Antibody Fv design against a bacterial DnaT-like protein

An aspartate sits midway along a target loop, with a proline a few residues away on either side and charged helical residues nearby. The loop belongs to a bacterial DnaT-like ssDNA-binding domain-containing protein, and the binder is an antibody Fv with a heavy chain (HC) and a light chain (LC). Each reported effect is computed from a predicted structure, and nothing is measured.

Target sequence: MFADFEPQEQALHTQLKIAGLPADALTPELLSGFKGFFVAKTSVLDTAAGWCFKLAGWIKRERAAAASSAEPEGESGVND

Starting design: VH: EVKLLESGPGLVAPSESLSITCTISGFDISLERISWIRQPPGKGLEWLGVITFLGTEYFNSLFKSRLSITRDNSKSQVFLEMDSLQTDDTAMYYCAKDTSKVGMSYWGQGTSVTVSS VL: EIVMTQSPKFMSTSIGDRVNITCKATQNVNKYLTWYQQKPGQSPQALIFLANRRFTGVPARFTGSGSGTDFTLTINNVKSEDLADYFCLQHFDLPYTFGSGTKLEIK

The two are predicted to dock like this:
Amino acid sequence: MFADFEPQEQALHTQLKIAGLPADALTPELLSGFKGFFVAKTSVLDTAAGWCFKLAGWIKRERAAAASSAEPEGESGVND
Amino acid sequence: EVKLLESGPGLVAPSESLSITCTISGFDISLERISWIRQPPGKGLEWLGVITFLGTEYFNSLFKSRLSITRDNSKSQVFLEMDSLQTDDTAMYYCAKDTSKVGMSYWGQGTSVTVSS
Amino acid sequence: EIVMTQSPKFMSTSIGDRVNITCKATQNVNKYLTWYQQKPGQSPQALIFLANRRFTGVPARFTGSGSGTDFTLTINNVKSEDLADYFCLQHFDLPYTFGSGTKLEIK
């Protein structure tokens, strides 16, 4: 993976939909974490579409992890 | 404090182009998605398109050939361009912060655009 | 494109009543359904997000339910300030689409 990786967003949106995630699920933080994990793994090779598949899986795992560490009863006042 | 403010021409002649500026404060637009929505008088809401934090544009297919969304991150501004306006393009035009949990979470006050000869 | 069918189009009710507004999607939108309130002369404001979570400052008498394709906004104990138009939005898949709206009037 290159340090300057940017997902083809149409391909990503297809993978997000398959994974049951909304089209706007990618955040700068999720992209940065994904790139940080894979940049050092130079032996991992994939197509542009394959990277979008991996990224959608990454987003799904990170959102599941965030939900399981759910916040206290502060849902009133929760803004994105 | 999150704030979005639309500024447009008010009155546009038929077949002319529309340009609306969304001026934003309270968040960094380079990290966010901004959607454009319109509302014809007495009618419902129509989603027009979005610009993502990566700069990718997506449009409602009904308007795709007529729309452009651009931004200037250094000025904290997002721009809507629409070509070939007709009278049925008369509406209130809004920009909104688009977020994954809420969709359009914060809206501007809107700017009224009337297309009339 | 996912079509959102919202009903009723118009509802006239009395203070203290319970109101149900429904949105039905032509495809699964999971929980990515937001309800908006638009009072006369104002921009829309978020009421309910993720199908059933209240936005900041929204009274507990507003509740949302459903997932997938069938969604309901319930207003318990309607008050005069609830005079507004109500819209659903799906933001699961592009293009994002709104329901056609419900105008709530108070008798």
């Amino acid at each position: 993976m290159f340090a300057d990786f940017e997902p083809q967003e149409q391909a990503l949106h297809t993978q997000l939909k398959i994974a049951g995630l909304p089209a706007d699920a990618l955040t700068p933080e999720l992209l940065s974490g994904f790139k940080g994990f894979f940049v050092a793994k130079t032996s991992v090779l994939d197509t542009a579409a394959g990277w979008c598949f991996k990224l959608a899986g990454w987003i799904k795992r990170e959102r599941a992890a965030a939900a399981s560490s759910a916040e206290p009863e502060g849902e009133s006042g929760v803004n994105d | 404090e999150v704030k979005l403010l639309e500024s447009g021409p008010g009155l546009v002649a038929p077949s002319e182009s529309l340009s609306i500026t969304c001026t934003i404060s309270g968040f960094d637009i380079s990290l966010e998605r901004i959607s454009w929505i319109r509302q014809p008088p007495g009618k419902g809401l129509e989603w027009l398109g979005v610009i993502t934090f990566l700069g990718t544009e997506y449009f409602n297919s009904l308007f795709k050939s007529r729309l452009s969304i651009t931004r200037d991150n250094s000025k904290s501004q997002v721009f809507l361009e629409m070509d070939s306006l007709q009278t049925d393009d008369t509406a209130m035009y809004y920009c909104a912060k688009d977020t994954s949990k809420v969709g359009m979470s914060y809206w501007g006050q809107g700017t009224s655009v009337t297309v009339s000869s | 494109e996912i079509v959102m069918t919202q009903s009723p189009k118009f509802m006239s009710t009395s203070i203290g009543d319970r109101v149900n507004i429904t949105c039905k999607a032509t495809q699964n939108v999971n929980k990515y359904l937001t309800w908006y309130q638009q009072k006369p002369g104002q921009s829309p404001q978020a009421l309910i997000f993720l199908a059933n979570r209240r936005f900041t400052g929204v009274p507990a008498r507003f509740t949302g339910s459903g997932s997938g394709t069938d969604f309901t906004l319930t207003i318990n104990n309607v008050k005069s300030e609830d005079l507004a138009d109500y819209f659903c939005l799906q933001h699961f898949d592009l293009p994002y689409t709104f329901g056609s709206g419900t105008k709530l009037e108070i008798k």

Numbering is sequential along each chain and follows no antibody scheme. Binder residues carry an HC or LC label. In the starting design, HC Arg33, HC Asp98 and HC Ser100 surround that aspartate, target Asp24. HC Phe53 and LC Phe92 lie along the loop on either side of it, while HC CDR2 also reaches the helix bearing target Glu9 and His13. Each variant is built on the current lead and compared with it, beginning with this design.

Glutamine in place of HC Asp98, in CDR3, gives a far better predicted binder. The old carboxylate sits close to the like charge of target Asp24, whereas the neutral amide hydrogen-bonds to it. The gain probably comes from exchanging repulsion for attraction. This variant becomes the current lead.

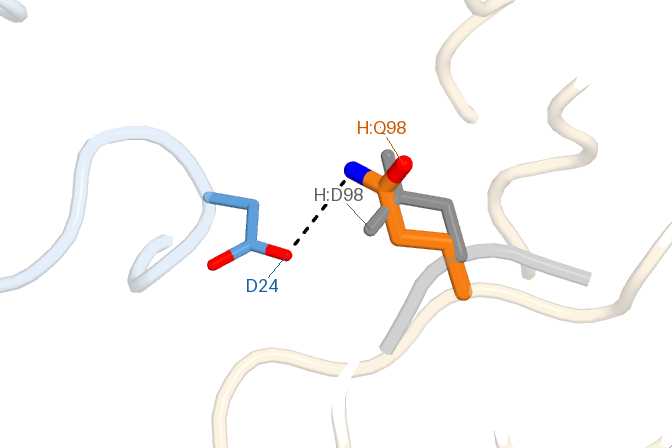
Glutamine in place of HC Asp98 beside target Asp24, with the old side chain gray, the new one orange and the target blue. Dashes in these pictures mark polar contacts in a single prediction; the description keeps to bonds found in a majority of the models.

Phenylalanine in place of HC Leu31, arginine in place of HC Ser100, lysine in place of LC Arg54 and isoleucine in place of LC Thr56 are together predicted to be strongly deleterious. The variant cannot be placed reliably on the target. In the lead, HC Leu31 rests on target Pro28, HC Ser100 hydrogen-bonds to target Asp24 and Arg63, and the two LC positions make little or no contact. A bulky cation next to target Arg63 is a plausible problem, but the replacements cannot be separated.

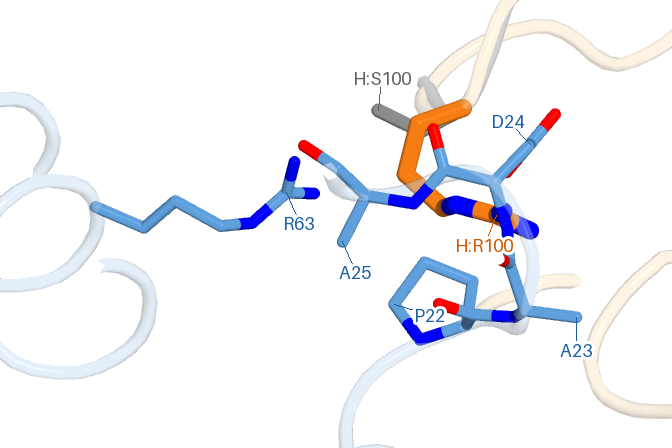
Arginine in place of HC Ser100, overlaid on the lead's pose, with target Pro22, Ala23, Asp24, Ala25 and Arg63.

Serine in place of HC Lys101, in CDR3, is predicted to be neutral and is not kept. The lysine only grazes target Arg63, Asn79 and Asp80, and serine has no consistent partner, so there seems little to lose here. A hydrogen bond from HC Thr56 to target Glu9 also disappears without evident cost.

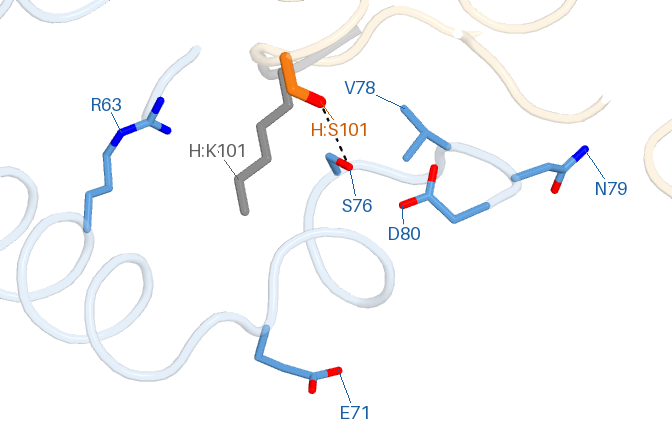
Serine in place of HC Lys101, with target Arg63, Glu71, Ser76, Val78, Asn79 and Asp80.

A variant with aspartate in place of HC Arg33, tyrosine in place of HC Thr56, valine in place of HC Thr99 and aspartate in place of LC Phe92 is a much poorer predicted binder. No dependable arrangement emerges. In the lead, HC Arg33 bonds to the backbone of target Asp24 and Leu26, the threonines bond to target Glu9 and Asp80 respectively, and LC Phe92 covers target Lys17 and Gly20 through Pro22. Adding acids around an acidic loop and removing a broad ring could both hurt, though no single cause is isolated.

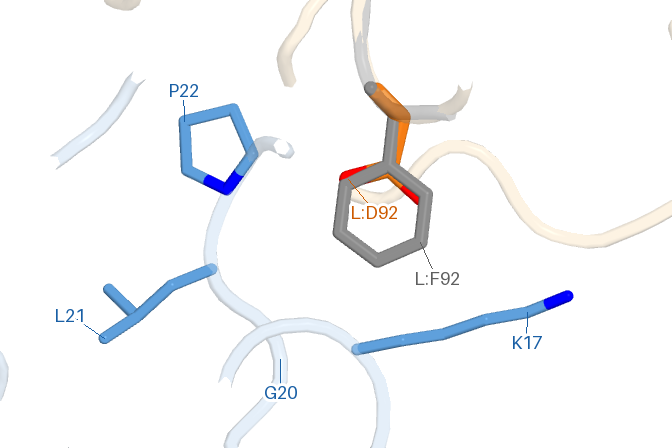
Aspartate in place of LC Phe92, overlaid on the lead's pose, with target Lys17, Gly20, Leu21 and Pro22.

Combining asparagine in place of HC Arg33, glutamate in place of HC Thr99, isoleucine in place of HC Val102 and leucine in place of LC Arg54 yields a far poorer predicted binder. Its position on the target is uncertain. Asparagine may be too short to reach the backbone that arginine holds, and glutamate may repel target Asp80, the threonine's former partner. The other two positions have little or no contact in the lead, but cannot be excluded.

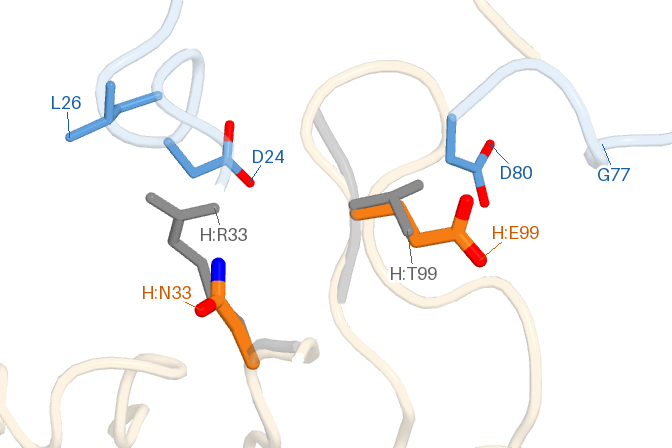
Asparagine in place of HC Arg33 and glutamate in place of HC Thr99, overlaid on the lead's pose, with target Asp24, Leu26, Gly77 and Asp80.

With isoleucine in place of HC Thr56, in CDR2, predicted binding is about the same, and the lead stands. Isoleucine still lies against target Glu9 but has no hydroxyl to bond with it. New bonds from LC Thr56 and LC Tyr96 to the backbone of target Gly74 and Asp24, respectively, may compensate.

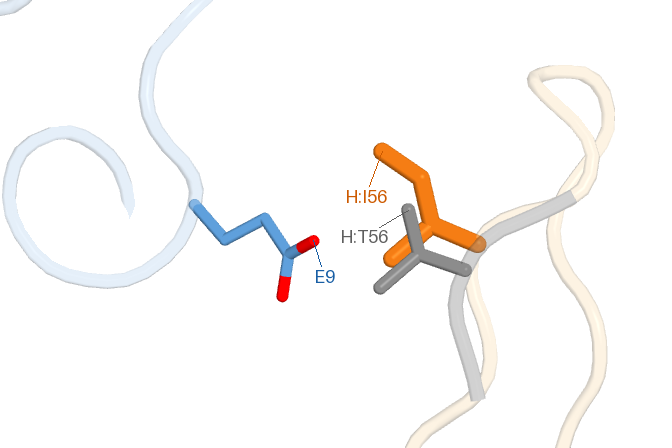
Isoleucine in place of HC Thr56, with target Glu9.

Alanine in place of HC Leu31, in CDR1, is predicted to be neutral and is set aside. Leucine rests on target Pro28, which the methyl group hardly reaches. Meanwhile HC Thr52 and HC Leu54 gain contact with target Glu9, and LC Phe92 leaves target Lys17. A large side chain appears optional here.

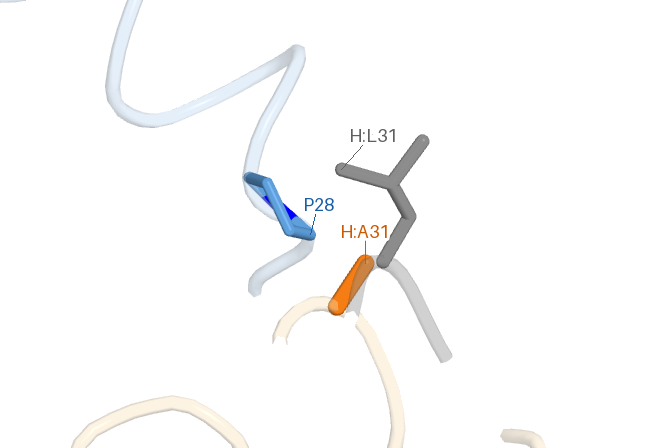
Alanine in place of HC Leu31, with target Pro28.

Glutamate in place of HC Arg33, in CDR1, is predicted to be strongly deleterious. The complex no longer has a reliable modelled arrangement. Arginine lies against target Asp24 and donates hydrogen bonds to the loop backbone. Glutamate cannot donate those bonds and probably repels the aspartate. This single replacement suggests that losing the arginine also contributes in both earlier combinations that remove it.

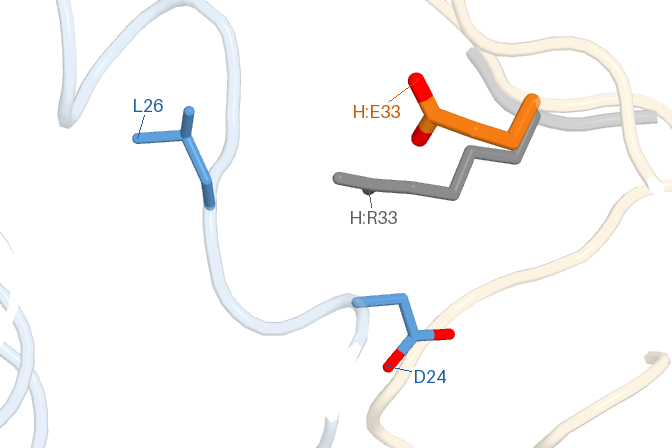
Glutamate in place of HC Arg33, overlaid on the lead's pose, with target Asp24 and Leu26.

Putting glycine in place of HC Ser100 gives a comparable predicted binder, so serine stays. Serine's bonds to target Asp24 and Arg63 give way to faint contact with target Pro22, Asp24 and Asp80. HC Arg33 gains a salt bridge to target Asp24, which may offset the loss.

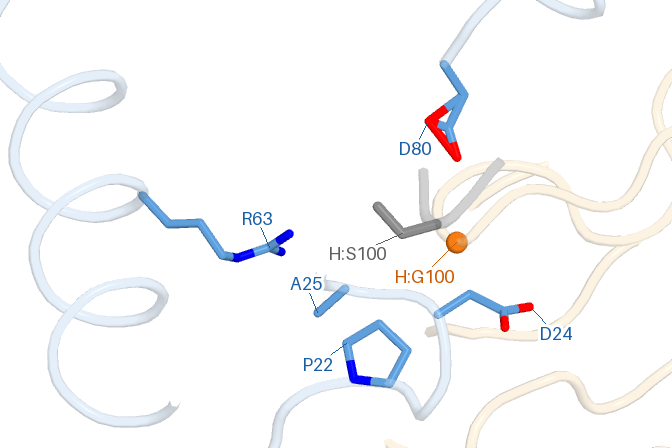
Glycine in place of HC Ser100, with target Pro22, Asp24, Ala25, Arg63 and Asp80.

Lysine in place of HC Tyr58, in CDR2, is predicted to be neutral and is not adopted. Tyrosine contacts and hydrogen-bonds to both target Glu9 and His13. Lysine instead forms a salt bridge with the glutamate, while LC Asp93 picks up the histidine. The exchange appears roughly even.

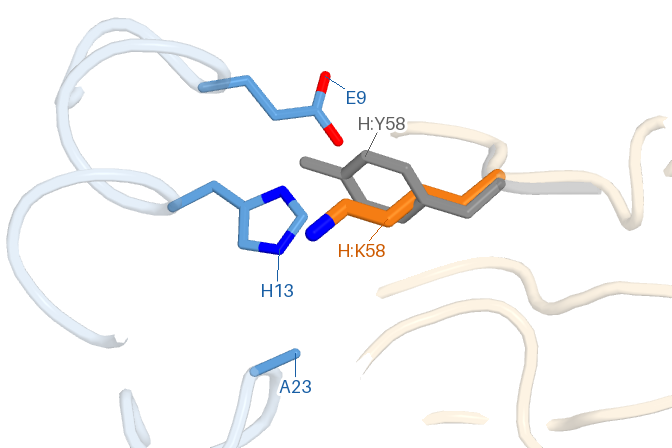
Lysine in place of HC Tyr58, with target Glu9, His13 and Ala23.

Leucine in place of HC Phe53, phenylalanine in place of HC Tyr58, asparagine in place of LC His91 and arginine in place of LC Tyr96 together leave predicted binding about unchanged. Leucine keeps target Pro28 but loses Leu26 and Thr27, and the new phenylalanine lies on target Glu9 and Gln10. Asparagine remains as marginal as histidine, while arginine turns a faint contact with target Asp24 into a salt bridge. Gains may be cancelling losses, and none of these replacements is carried forward here.

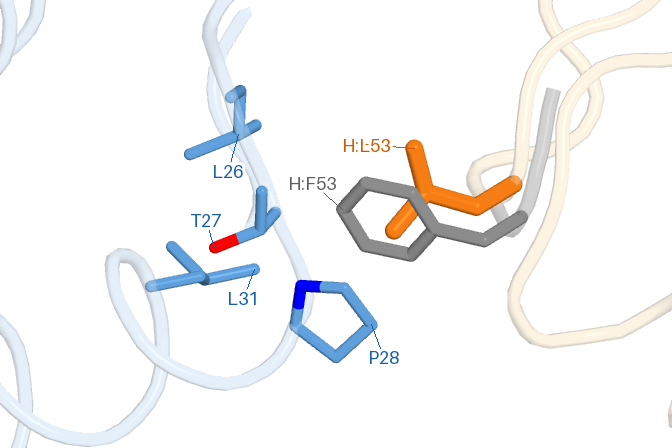
Leucine in place of HC Phe53, with target Leu26, Thr27, Pro28 and Leu31.

Threonine in place of LC Asn30, in CDR1, makes neither a better nor a poorer predicted binder, and the lead stays. Asparagine bonds to the backbone of target Gly20, which threonine only brushes. That bond seems dispensable, although HC contacts around target Glu9 also rearrange.

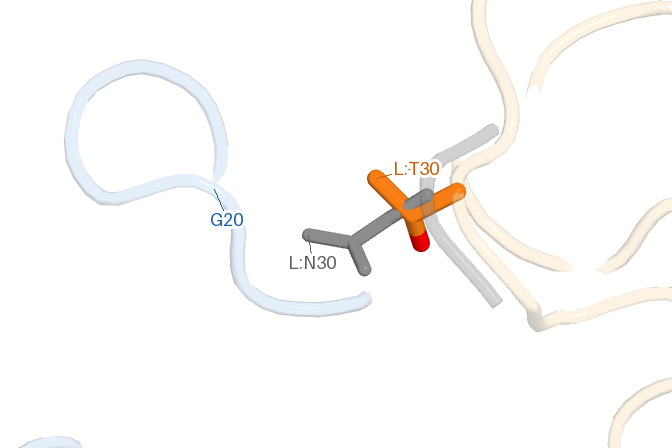
Threonine in place of LC Asn30, with target Gly20.

Isoleucine in place of LC Tyr32, in the same loop, produces a far poorer predicted binder. Both side chains meet target Pro22, but only tyrosine hydrogen-bonds to target Arg63. Hydrophobic contact alone appears insufficient. The hydroxyl, the flat ring against the proline, or both may matter.

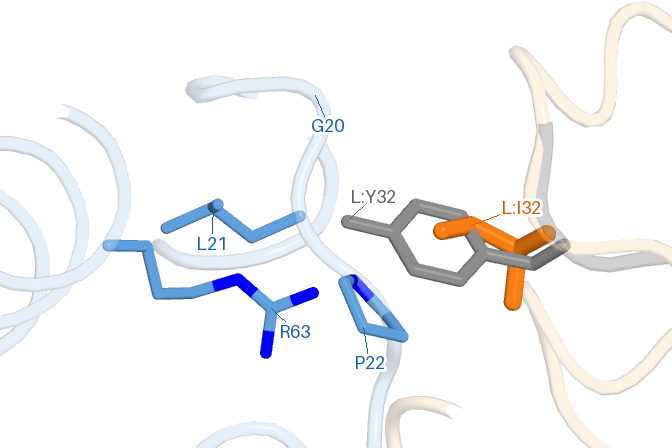
Isoleucine in place of LC Tyr32, with target Gly20, Leu21, Pro22 and Arg63.

Lysine in place of HC Leu31, serine in place of HC Lys101, and valine in place of both LC Arg54 and LC Asp93 are jointly predicted to be beneficial. HC Lys31 keeps the contact with target Pro28, HC Ser101 stays peripheral, and LC position 54 still has no regular partner. LC Val93 lies against target Lys17 without the former salt bridge. Elsewhere, HC Arg33 gains a salt bridge to target Asp24, HC Leu54 and LC Tyr96 add packing, and HC Tyr58 loses its bond to target His13. The direct contacts do not explain the gain, and no one replacement can be credited. All four enter the current lead.

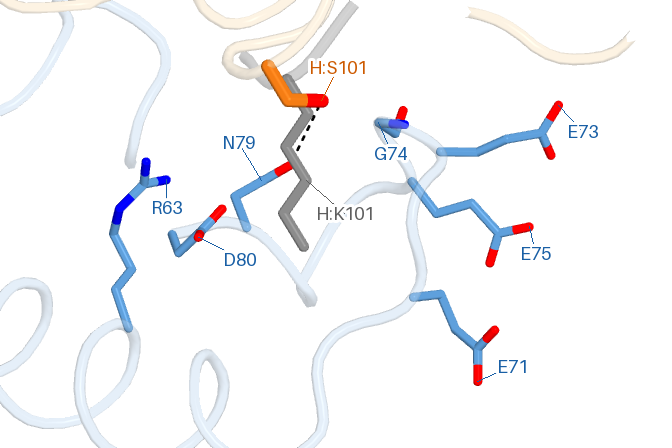
Serine in place of HC Lys101, with target Arg63, Glu71, Glu73, Gly74, Glu75, Asn79 and Asp80.

Phenylalanine in place of HC Tyr58, now alone, gives a better predicted binder and becomes the current lead. In the preceding lead, tyrosine lies on target Glu9 and His13 without hydrogen-bonding. Phenylalanine keeps both contacts and adds target Gln10, while HC Leu54 reaches target Leu31. Removing an unpaired hydroxyl may let the ring settle against the helix. Its earlier appearance in a neutral combination involves other replacements and a lead in which that hydroxyl has partners.

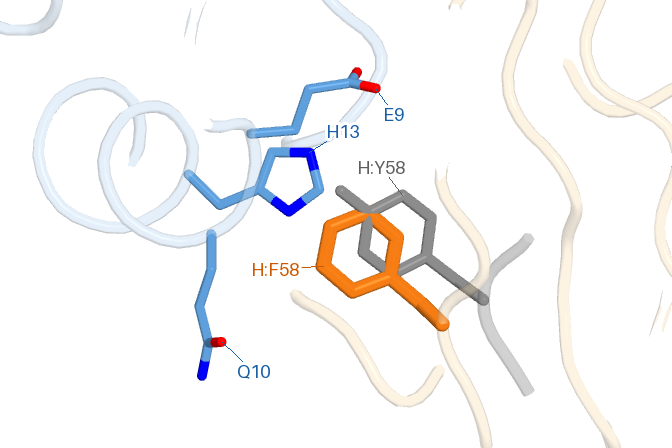
Phenylalanine in place of HC Tyr58, with target Glu9, Gln10 and His13.

Isoleucine in place of HC Phe53, in CDR2, is predicted to be strongly deleterious. Both residues contact target Leu26, Thr27 and Pro28, so their direct partners do not explain the drop. However, HC Leu54 loses target Glu6 and Leu31, and HC Thr56 loses its packing against target Glu9. Branching close to the backbone may displace the binder loop. That would fit the tolerance of leucine here, although leucine appears only in combination.

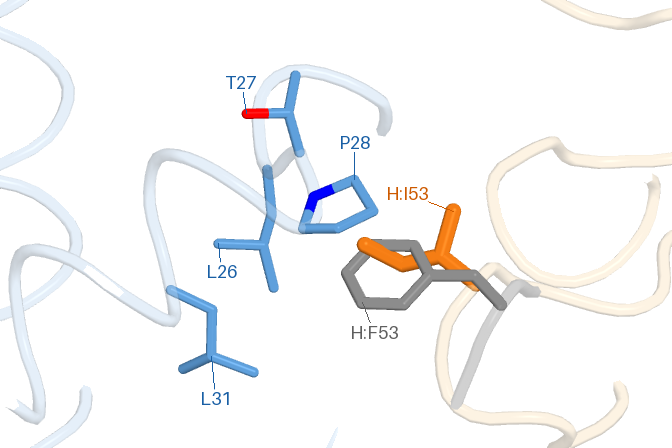
Isoleucine in place of HC Phe53, with target Leu26, Thr27, Pro28 and Leu31.

The variant with leucine in place of framework residue LC Phe49 is a similar predicted binder and is not kept. Phenylalanine has no persistent contact, whereas leucine meets target Val78, and LC Asn30 loses its bond to target Gly20. Touching the target's probably flexible tail may be worth little.

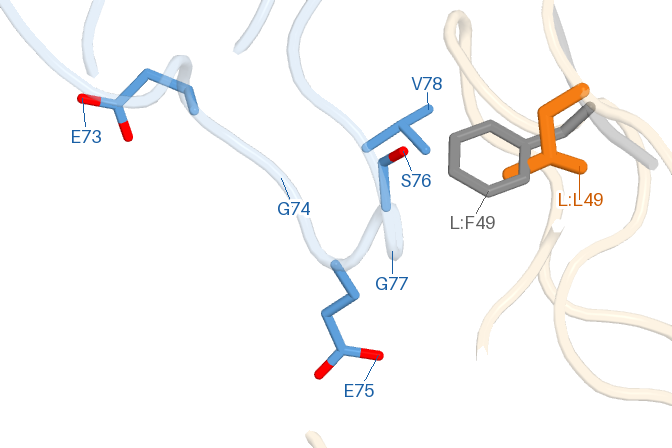
Leucine in place of LC Phe49, with target Glu73 through Val78.

Tyrosine in place of LC Phe92, in CDR3, is predicted to be neutral, and phenylalanine stays. The ring loses target Lys17 but still covers Gly20 through Pro22, and the backbone bond to target Ala23 persists. Either ring seems to suit this stretch.

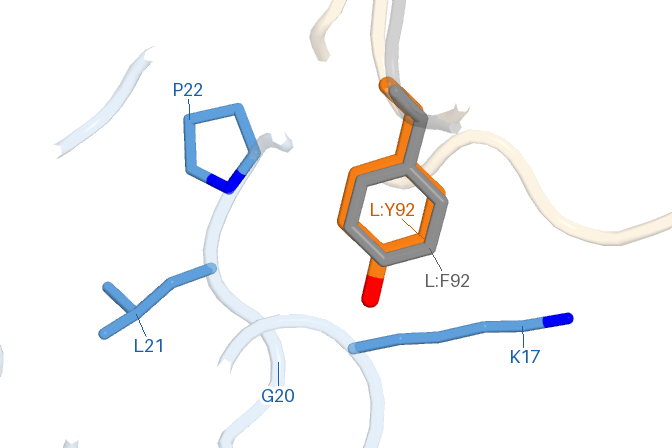
Tyrosine in place of LC Phe92, with target Lys17, Gly20, Leu21 and Pro22.

The best design overall carries HC Lys31, HC Phe58, HC Gln98, HC Ser101, LC Val54 and LC Val93. It is a far better predicted binder than the start, with a confidently modelled interface.

Final design: VH: EVKLLESGPGLVAPSESLSITCTISGFDISKERISWIRQPPGKGLEWLGVITFLGTEFFNSLFKSRLSITRDNSKSQVFLEMDSLQTDDTAMYYCAKQTSSVGMSYWGQGTSVTVSS VL: EIVMTQSPKFMSTSIGDRVNITCKATQNVNKYLTWYQQKPGQSPQALIFLANRVFTGVPARFTGSGSGTDFTLTINNVKSEDLADYFCLQHFVLPYTFGSGTKLEIK

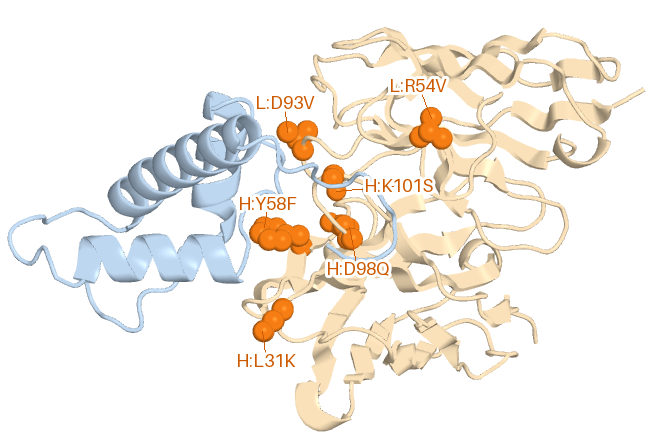
The whole final complex, with the target pale blue, the binder pale orange and side chains that differ from the start as orange spheres.

The predictions favor a binder that surrounds target Asp24 with hydrogen-bond donors, notably glutamine at HC 98 and arginine at HC 33, which also holds the loop backbone. On either side they favor aromatic rings: tyrosine at LC 32 against target Pro22 and Arg63, phenylalanine or tyrosine at LC 92 over target Gly20 through Pro22, and phenylalanine at HC 53 over target Leu26 through Pro28. Phenylalanine at HC 58 suits the neighbouring helix. HC 31, HC 56, HC 101 and LC 30 are more permissive, and HC 100 accepts serine or glycine. The changes to avoid, by these predictions, are acidic side chains near target Asp24, loss of HC Arg33, and isoleucine in place of the rings at LC 32 or HC 53.